# Designing a nanobody against CodY

The target is CodY, a GTP-sensing transcriptional pleiotropic repressor from Bacillota.

Target sequence: MVQIAFSTLSYSELEAIINIIGALEGNEGLLVASKIADQAGITRSVIVNALRKFESAGLIETRSLGMKGTYIKVLNEYLLEELKKKK

Starting nanobody, numbered sequentially along the chain: QVQLVESGGGLVQAGDSLRLSCAASGLTIGDYLMGWFRQAPGREREFVASIDSKGTIAYGTDSVKGRFAISRDNAKNTMYLQMNSLKPEDTAVYYCAAGDPYSDGYAYDYWGQGTQVTVSS

This is the structural model for those sequences.
Amino acid sequence: MVQIAFSTLSYSELEAIINIIGALEGNEGLLVASKIADQAGITRSVIVNALRKFESAGLIETRSLGMKGTYIKVLNEYLLEELKKKK
Amino acid sequence: QVQLVESGGGLVQAGDSLRLSCAASGLTIGDYLMGWFRQAPGREREFVASIDSKGTIAYGTDSVKGRFAISRDNAKNTMYLQMNSLKPEDTAVYYCAAGDPYSDGYAYDYWGQGTQVTVSS
């Protein structure tokens, strides 16, 4: 499941997922996509597409908190370990 | 061609209520992050409220949260802002906006033309 979802990502989208999930302290948190994009040199559209693909695969849940950012919760217990392997 | 059209603005007294509507065409509001913004003369545009595709609601400030309520009717493809206990500082042009559901509220792609709300003391 996790490996299949990774296979749908472009290289830039994989980089985005690594940065987004790596920015969580634990398996959930509030993130600001523009901050992640600026710090990692990743476009906002790439981050948006990566989040859409991973939520569609049932690996994460997202909710918008307006100007505070996006709440992200990891739903798959092995996702963090698999991301370490992709580095 | 996406269109967002606000209505329901007007001149009211402090303490009154108004309900704003945002009628959408060319998109399905249930698939988008939908938001209300406002701009008073000489001030920066301010986030008021949003509702995402999952029904998660956010408000800009505690004052708004206690008095305003965002909602939507997906069957009518229309979003609403119920504004209660209006104050003169709520005077502004109110805009509805639609953006990608995975945005963090900074990049709304579509905007309405706005509706004026004026609250006199």

Binding has not been measured; every structure and outcome here is a computational prediction.

1. Ser103, in the binder's CDR3, only grazes the target's Val48 and Thr70. What does S103P do? It ranks far worse than the starting design, and the model cannot place the binder reliably. Proline restricts the backbone and removes its NH, which may be incompatible with this loop's shape.

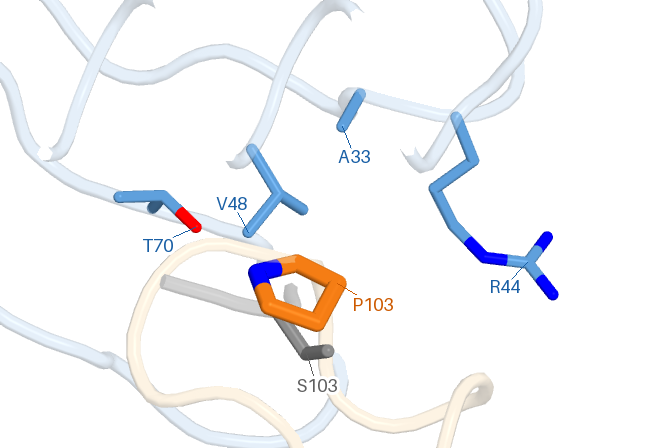
S103P near the target's Arg44, Val48 and Thr70, with the old side chain gray, the new one orange and target residues blue. The close-ups each come from a single predicted structure, whose polar contacts are dashed; a bond that most other predictions lack is treated as absent in the text.

2. The binder's Ala107, also in CDR3, has no lasting contact with the target. How does A107D fare? Predicted affinity increases, and the change is kept. Asp107 forms a salt bridge with the target's Arg44, and the binder's Asp100 switches from Arg52 to that same arginine. The binder's Gly105 also gains a backbone hydrogen bond with the target's Met67. Added negative charge beside Arg44 probably helps settle the loop.

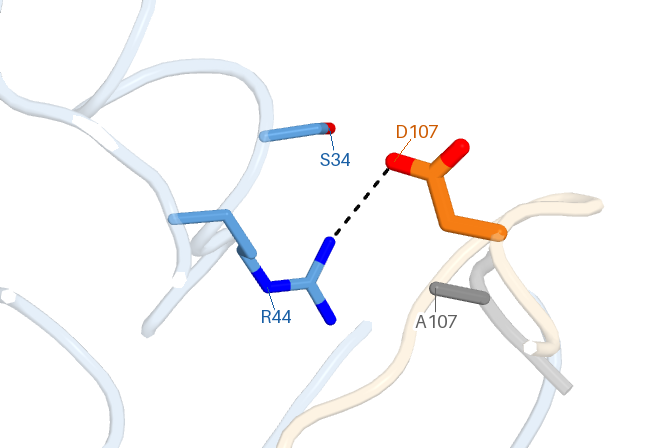
A107D with the target's Ser34 and Arg44.

3. The binder's Ser103 now lies lightly against the target's Arg44, Gly66 and Thr70. How does S103R compare with the best design so far? It is inferior by the score and is dropped. Arg103 merely brushes the target's Ser45 and Val48, while the Asp100 salt bridge and Gly105 hydrogen bond gained in step 2 disappear. In this setting, the long cation seems to disturb its neighbors for little return.

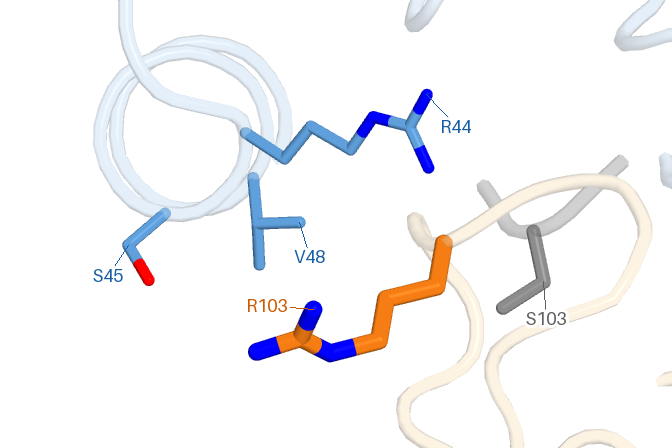
S103R with the target's Arg44, Ser45 and Val48.

4. Ser53, in the binder's CDR2, makes no consistent contact. What follows from S53R? Predicted binding is stronger, so Arg53 is carried forward with Asp107. It reaches the target's Glu55 to form a salt bridge, which apparently outweighs its closeness to the positive Arg52. Next door, the binder's Lys54 trades a hydrogen bond to Thr62 for packing against Arg63.

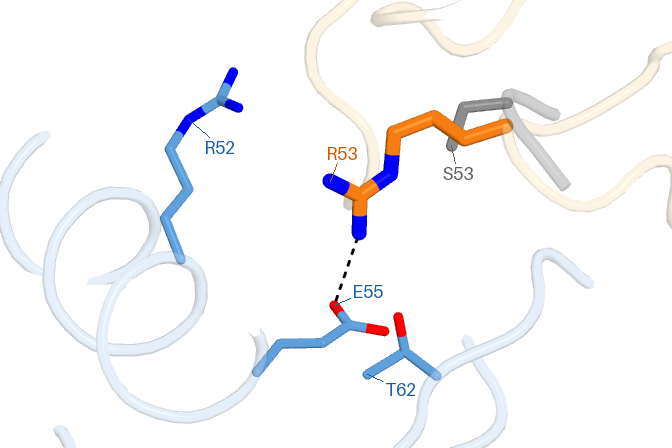
S53R with the target's Arg52, Glu55 and Thr62.

5. The binder's Ser50, in CDR2, skims the target's Ser64 and Gly66, while Asp107 rests against Arg44 and pairs with its charge. What is the effect of S50D/D107E? The pair is computed to be highly unfavorable, and no dependable binding pose emerges. Position 50 may be too enclosed for a charge, or the longer glutamate may fit Arg44 poorly; this step cannot separate the two.

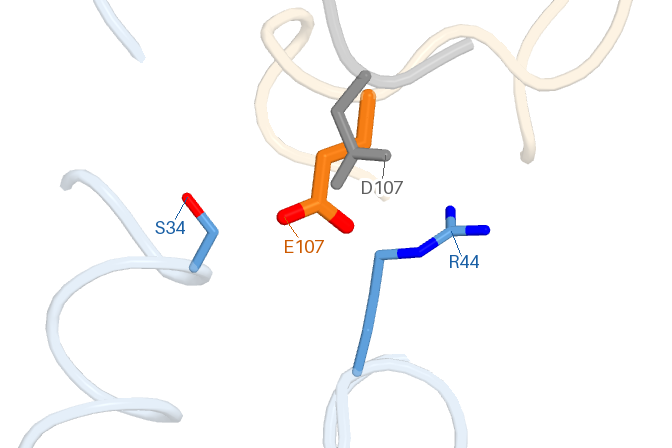
D107E with the target's Ser34 and Arg44.

6. The binder's Arg53 pairs with the target's Glu55 and sits close to Arg52. Where does R53T rank? It ranks worse, and arginine stays. Like the original serine, threonine finds no stable contact, and the binder's Tyr102 loses a backbone hydrogen bond to the target's Arg44. Small polar side chains here appear too short to reach Glu55.

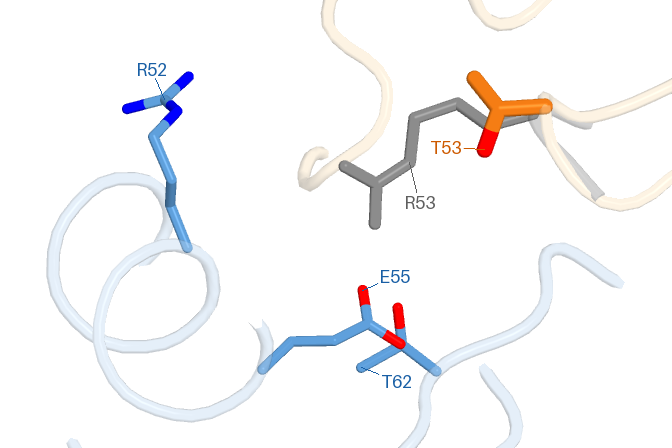
R53T with the target's Arg52, Glu55 and Thr62.

7. Asp104, in the binder's CDR3, packs against the target's Val32, hydrogen-bonds to the backbone of Ala33 and Ser34 and to the Ser34 side chain, and forms a salt bridge with Arg44. What happens with D104L? Predicted affinity decreases sharply. In an altered pose, leucine lies against the target's Ala33, Ile47, Leu51 and Thr70, and the polar bonds are gone. Backbone NH groups at the start of a helix suit a carboxylate, and hydrophobic contact seems a poor substitute.

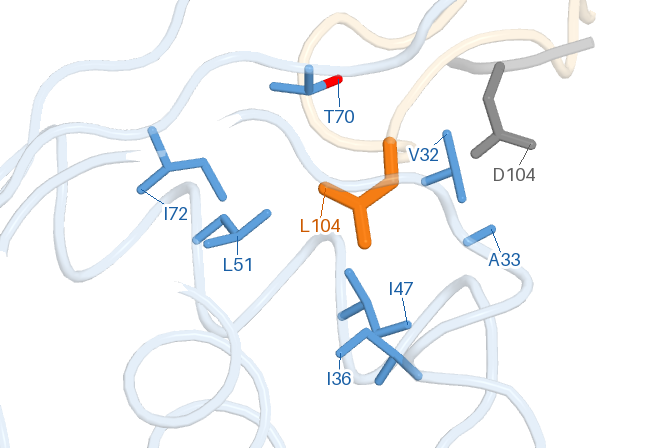
D104L with the target's Ala33, Ile47, Leu51 and Thr70, the old binder laid onto the new pose.

8. The binder's Ser103 still makes only glancing contacts, and Asp104 holds the target's Val32, Ala33, Ser34 and Arg44. What comes of S103R/D104E? The pair is superior by the score and becomes part of the best design so far. Glu104 keeps all the aspartate's interactions, and Arg103 lies against Arg44 despite their like charges. Some binder contacts with the target's Ser64 and Arg63 lapse. S103R was unfavorable in step 3, so the longer acid may accommodate it, but Arg53 has also arrived since then, and neither change can be credited alone.

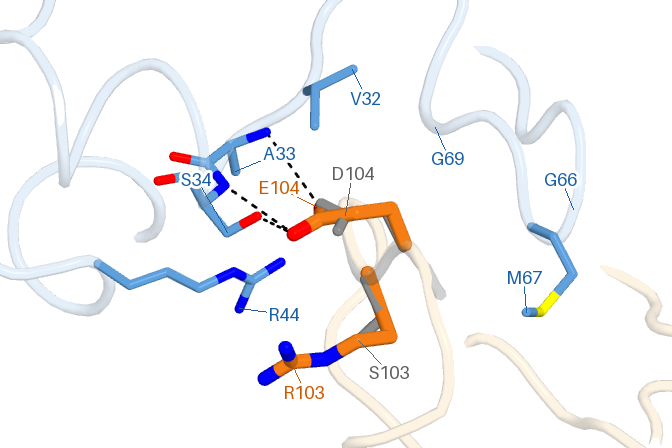
S103R/D104E with the target's Val32, Ala33, Ser34 and Arg44.

9. Tyr106, in the binder's CDR3, rests on the target's Met67. How does Y106L compare? Predicted binding is essentially unchanged, and tyrosine is retained. Leucine covers Met67 too, suggesting that this contact needs a nonpolar surface but no aromatic ring.

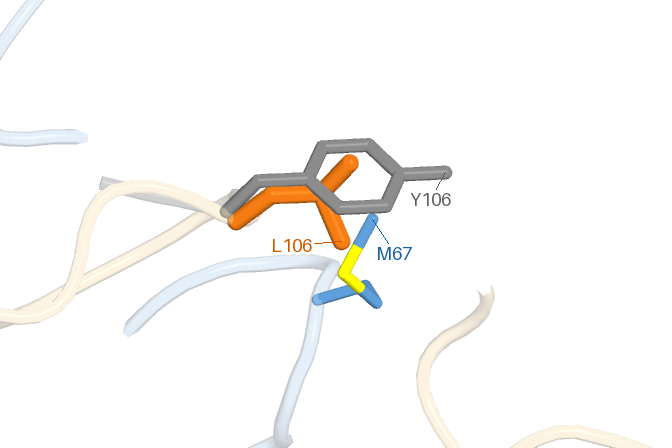
Y106L with the target's Met67.

10. The binder's Pro101, in CDR3, packs against the target's Arg52. What does P101I bring? Predicted binding is much weaker. Isoleucine makes only faint contact with the target's Arg52, Glu55 and Thr70, and the binder's Asp100 comes away from Val48. Proline's compact, rigid ring probably shapes the loop against this helix.

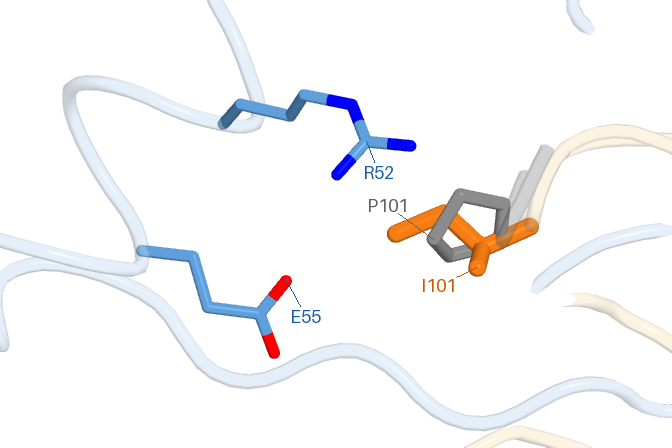
P101I with the target's Arg52 and Glu55.

11. The binder's Ser50 has just a light touch on the target's Ser64 and Gly66. How does S50K turn out? It ranks far worse, and the model finds no convincing pose. Together with step 5, this hints that the site has little room for a larger, charged side chain of either sign.

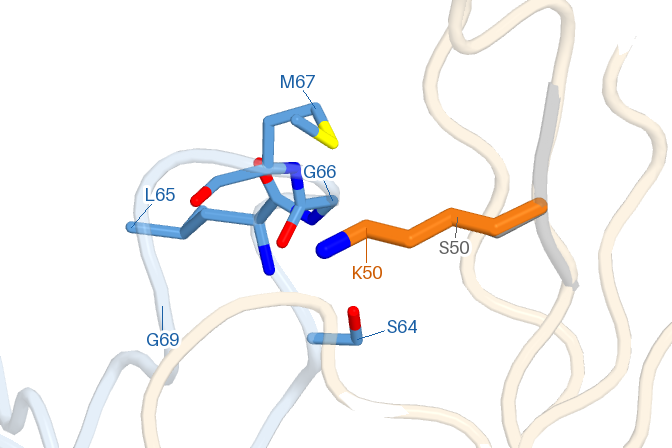
S50K with the target's Ser64, Gly66 and Met67, the variant laid onto the earlier design's pose.

12. Tyr102, in the binder's CDR3, packs against the target's Val48, Leu51 and Thr62, and hydrogen-bonds to Glu55 and, through its backbone, to Arg44. What is the result of Y102W? The change is computed to be strongly unfavorable. Tryptophan adds contact with Arg52 and Thr70 and bonds to Thr62, but loses the bond to Glu55. The binder's Pro101 and Gly105 also lose their contacts, so the larger ring probably displaces the loop.

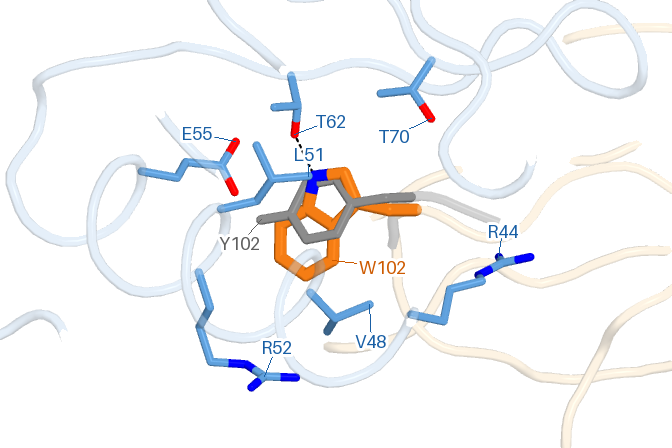
Y102W with the target's Val48, Leu51, Glu55 and Thr62.

13. The binder's Asp100 pairs with the target's Arg44 and touches Val48, while Glu104 engages Val32, Ala33, Ser34 and Arg44. How does D100E/E104G perform? Predicted affinity decreases steeply. Glu100 hardly reaches Val48 and Gly104 holds nothing, although the binder's Asp107 regains a salt bridge with Arg44. Losing the acid at 104 is a plausible cause given step 7, but D100E may contribute.

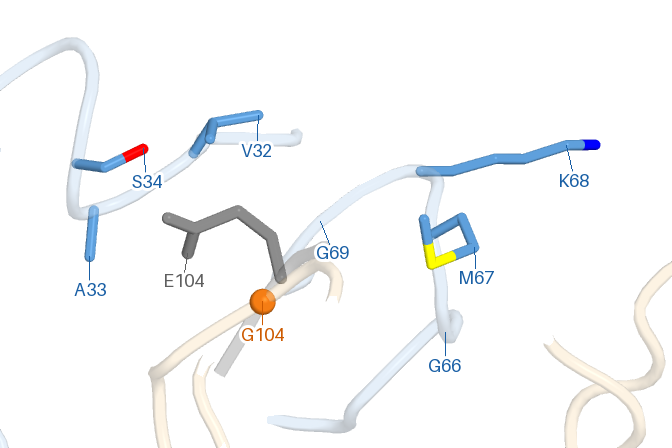
E104G with the target's Val32, Ala33 and Ser34.

14. The binder's Gly105 shares a backbone hydrogen bond with the target's Met67, and Tyr106 packs on the same residue. What do we get from G105A/Y106K? The variant is far inferior by the score. Both new residues touch Met67, and Ala105 also meets Gly66, but the pose shifts, losing the backbone bond and Asp100's contacts. Either the added methyl group or the new charge could be responsible.

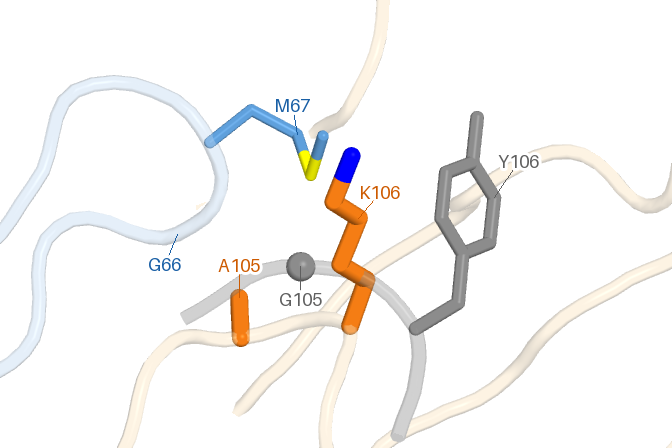
G105A/Y106K with the target's Gly66 and Met67, the old binder laid onto the new pose.

15. Leu33, in the binder's CDR1, scarcely meets the target's Ser64, and Pro101 lies against Arg52. What is the outcome of L33V/P101L? The pair ranks much worse. Val33 packs against Ser64, but Leu101 only brushes Arg52, Glu55 and Thr62, and Gly105's bond to Met67 breaks. The resemblance to step 10 points toward the loss of proline, though L33V is not tested alone.

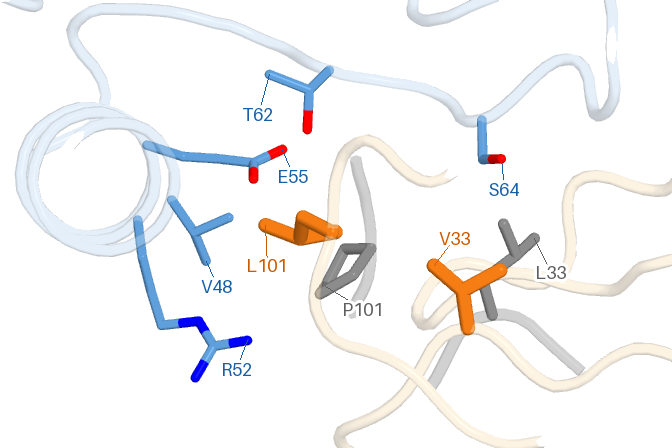
L33V/P101L with the target's Arg52, Glu55, Thr62 and Ser64.

16. The binder's Gly105 contacts the target's Met67 backbone to backbone. What does G105F do? Predicted binding is far weaker, and the binder's placement becomes uncertain. This close approach likely depends on glycine's small size or backbone freedom, which would also fit step 14.

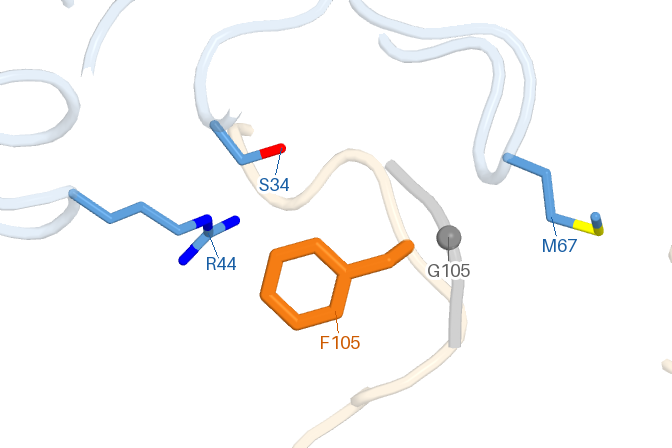
G105F with the target's Ser34, Arg44 and Met67.

The best design overall comes from step 8 and carries S53R/S103R/D104E/A107D. It ranks far better than the start, and its interface is predicted with confidence.

Final sequence: QVQLVESGGGLVQAGDSLRLSCAASGLTIGDYLMGWFRQAPGREREFVASIDRKGTIAYGTDSVKGRFAISRDNAKNTMYLQMNSLKPEDTAVYYCAAGDPYREGYDYDYWGQGTQVTVSS

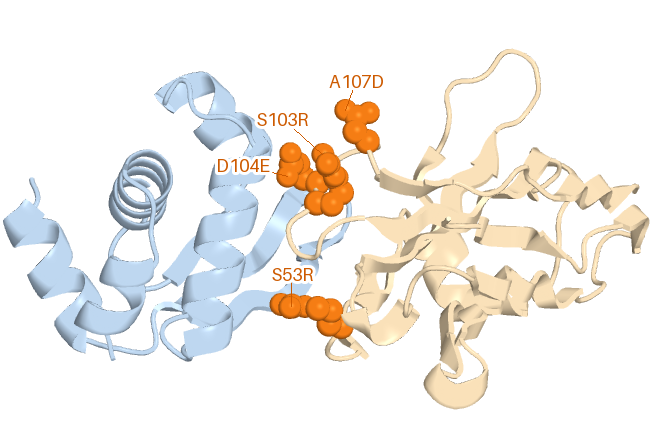
The final complex, with the target pale blue, the binder pale orange and side chains that differ from the start shown as orange spheres.

The predictions favor a binder whose CDR3 carries most of the interface. They favor an acid at 104 for the target's Ala33, Ser34 and Arg44, supported by Asp100. Asp107 is favorable when introduced, though it has no steady contact in the final model, and Arg103 is favored only in the design containing Glu104 and Arg53. Tyr102 suits the target's Val48, Leu51, Thr62 and Glu55, while Pro101 and Gly105 appear to preserve the loop's shape. The target's Met67 accepts tyrosine or leucine at 106 and is also met by the framework's Phe47.

In CDR2, the predictions favor long positive side chains toward the target's Glu55, supplied by Arg53 and Lys54, with Asp52 bonding to the backbone of Ser64 and a small serine at 50. They disfavor charge at 50, a short side chain at 53, replacing Pro101, tryptophan at 102, proline at 103, removing the acid at 104 and adding bulk at 105.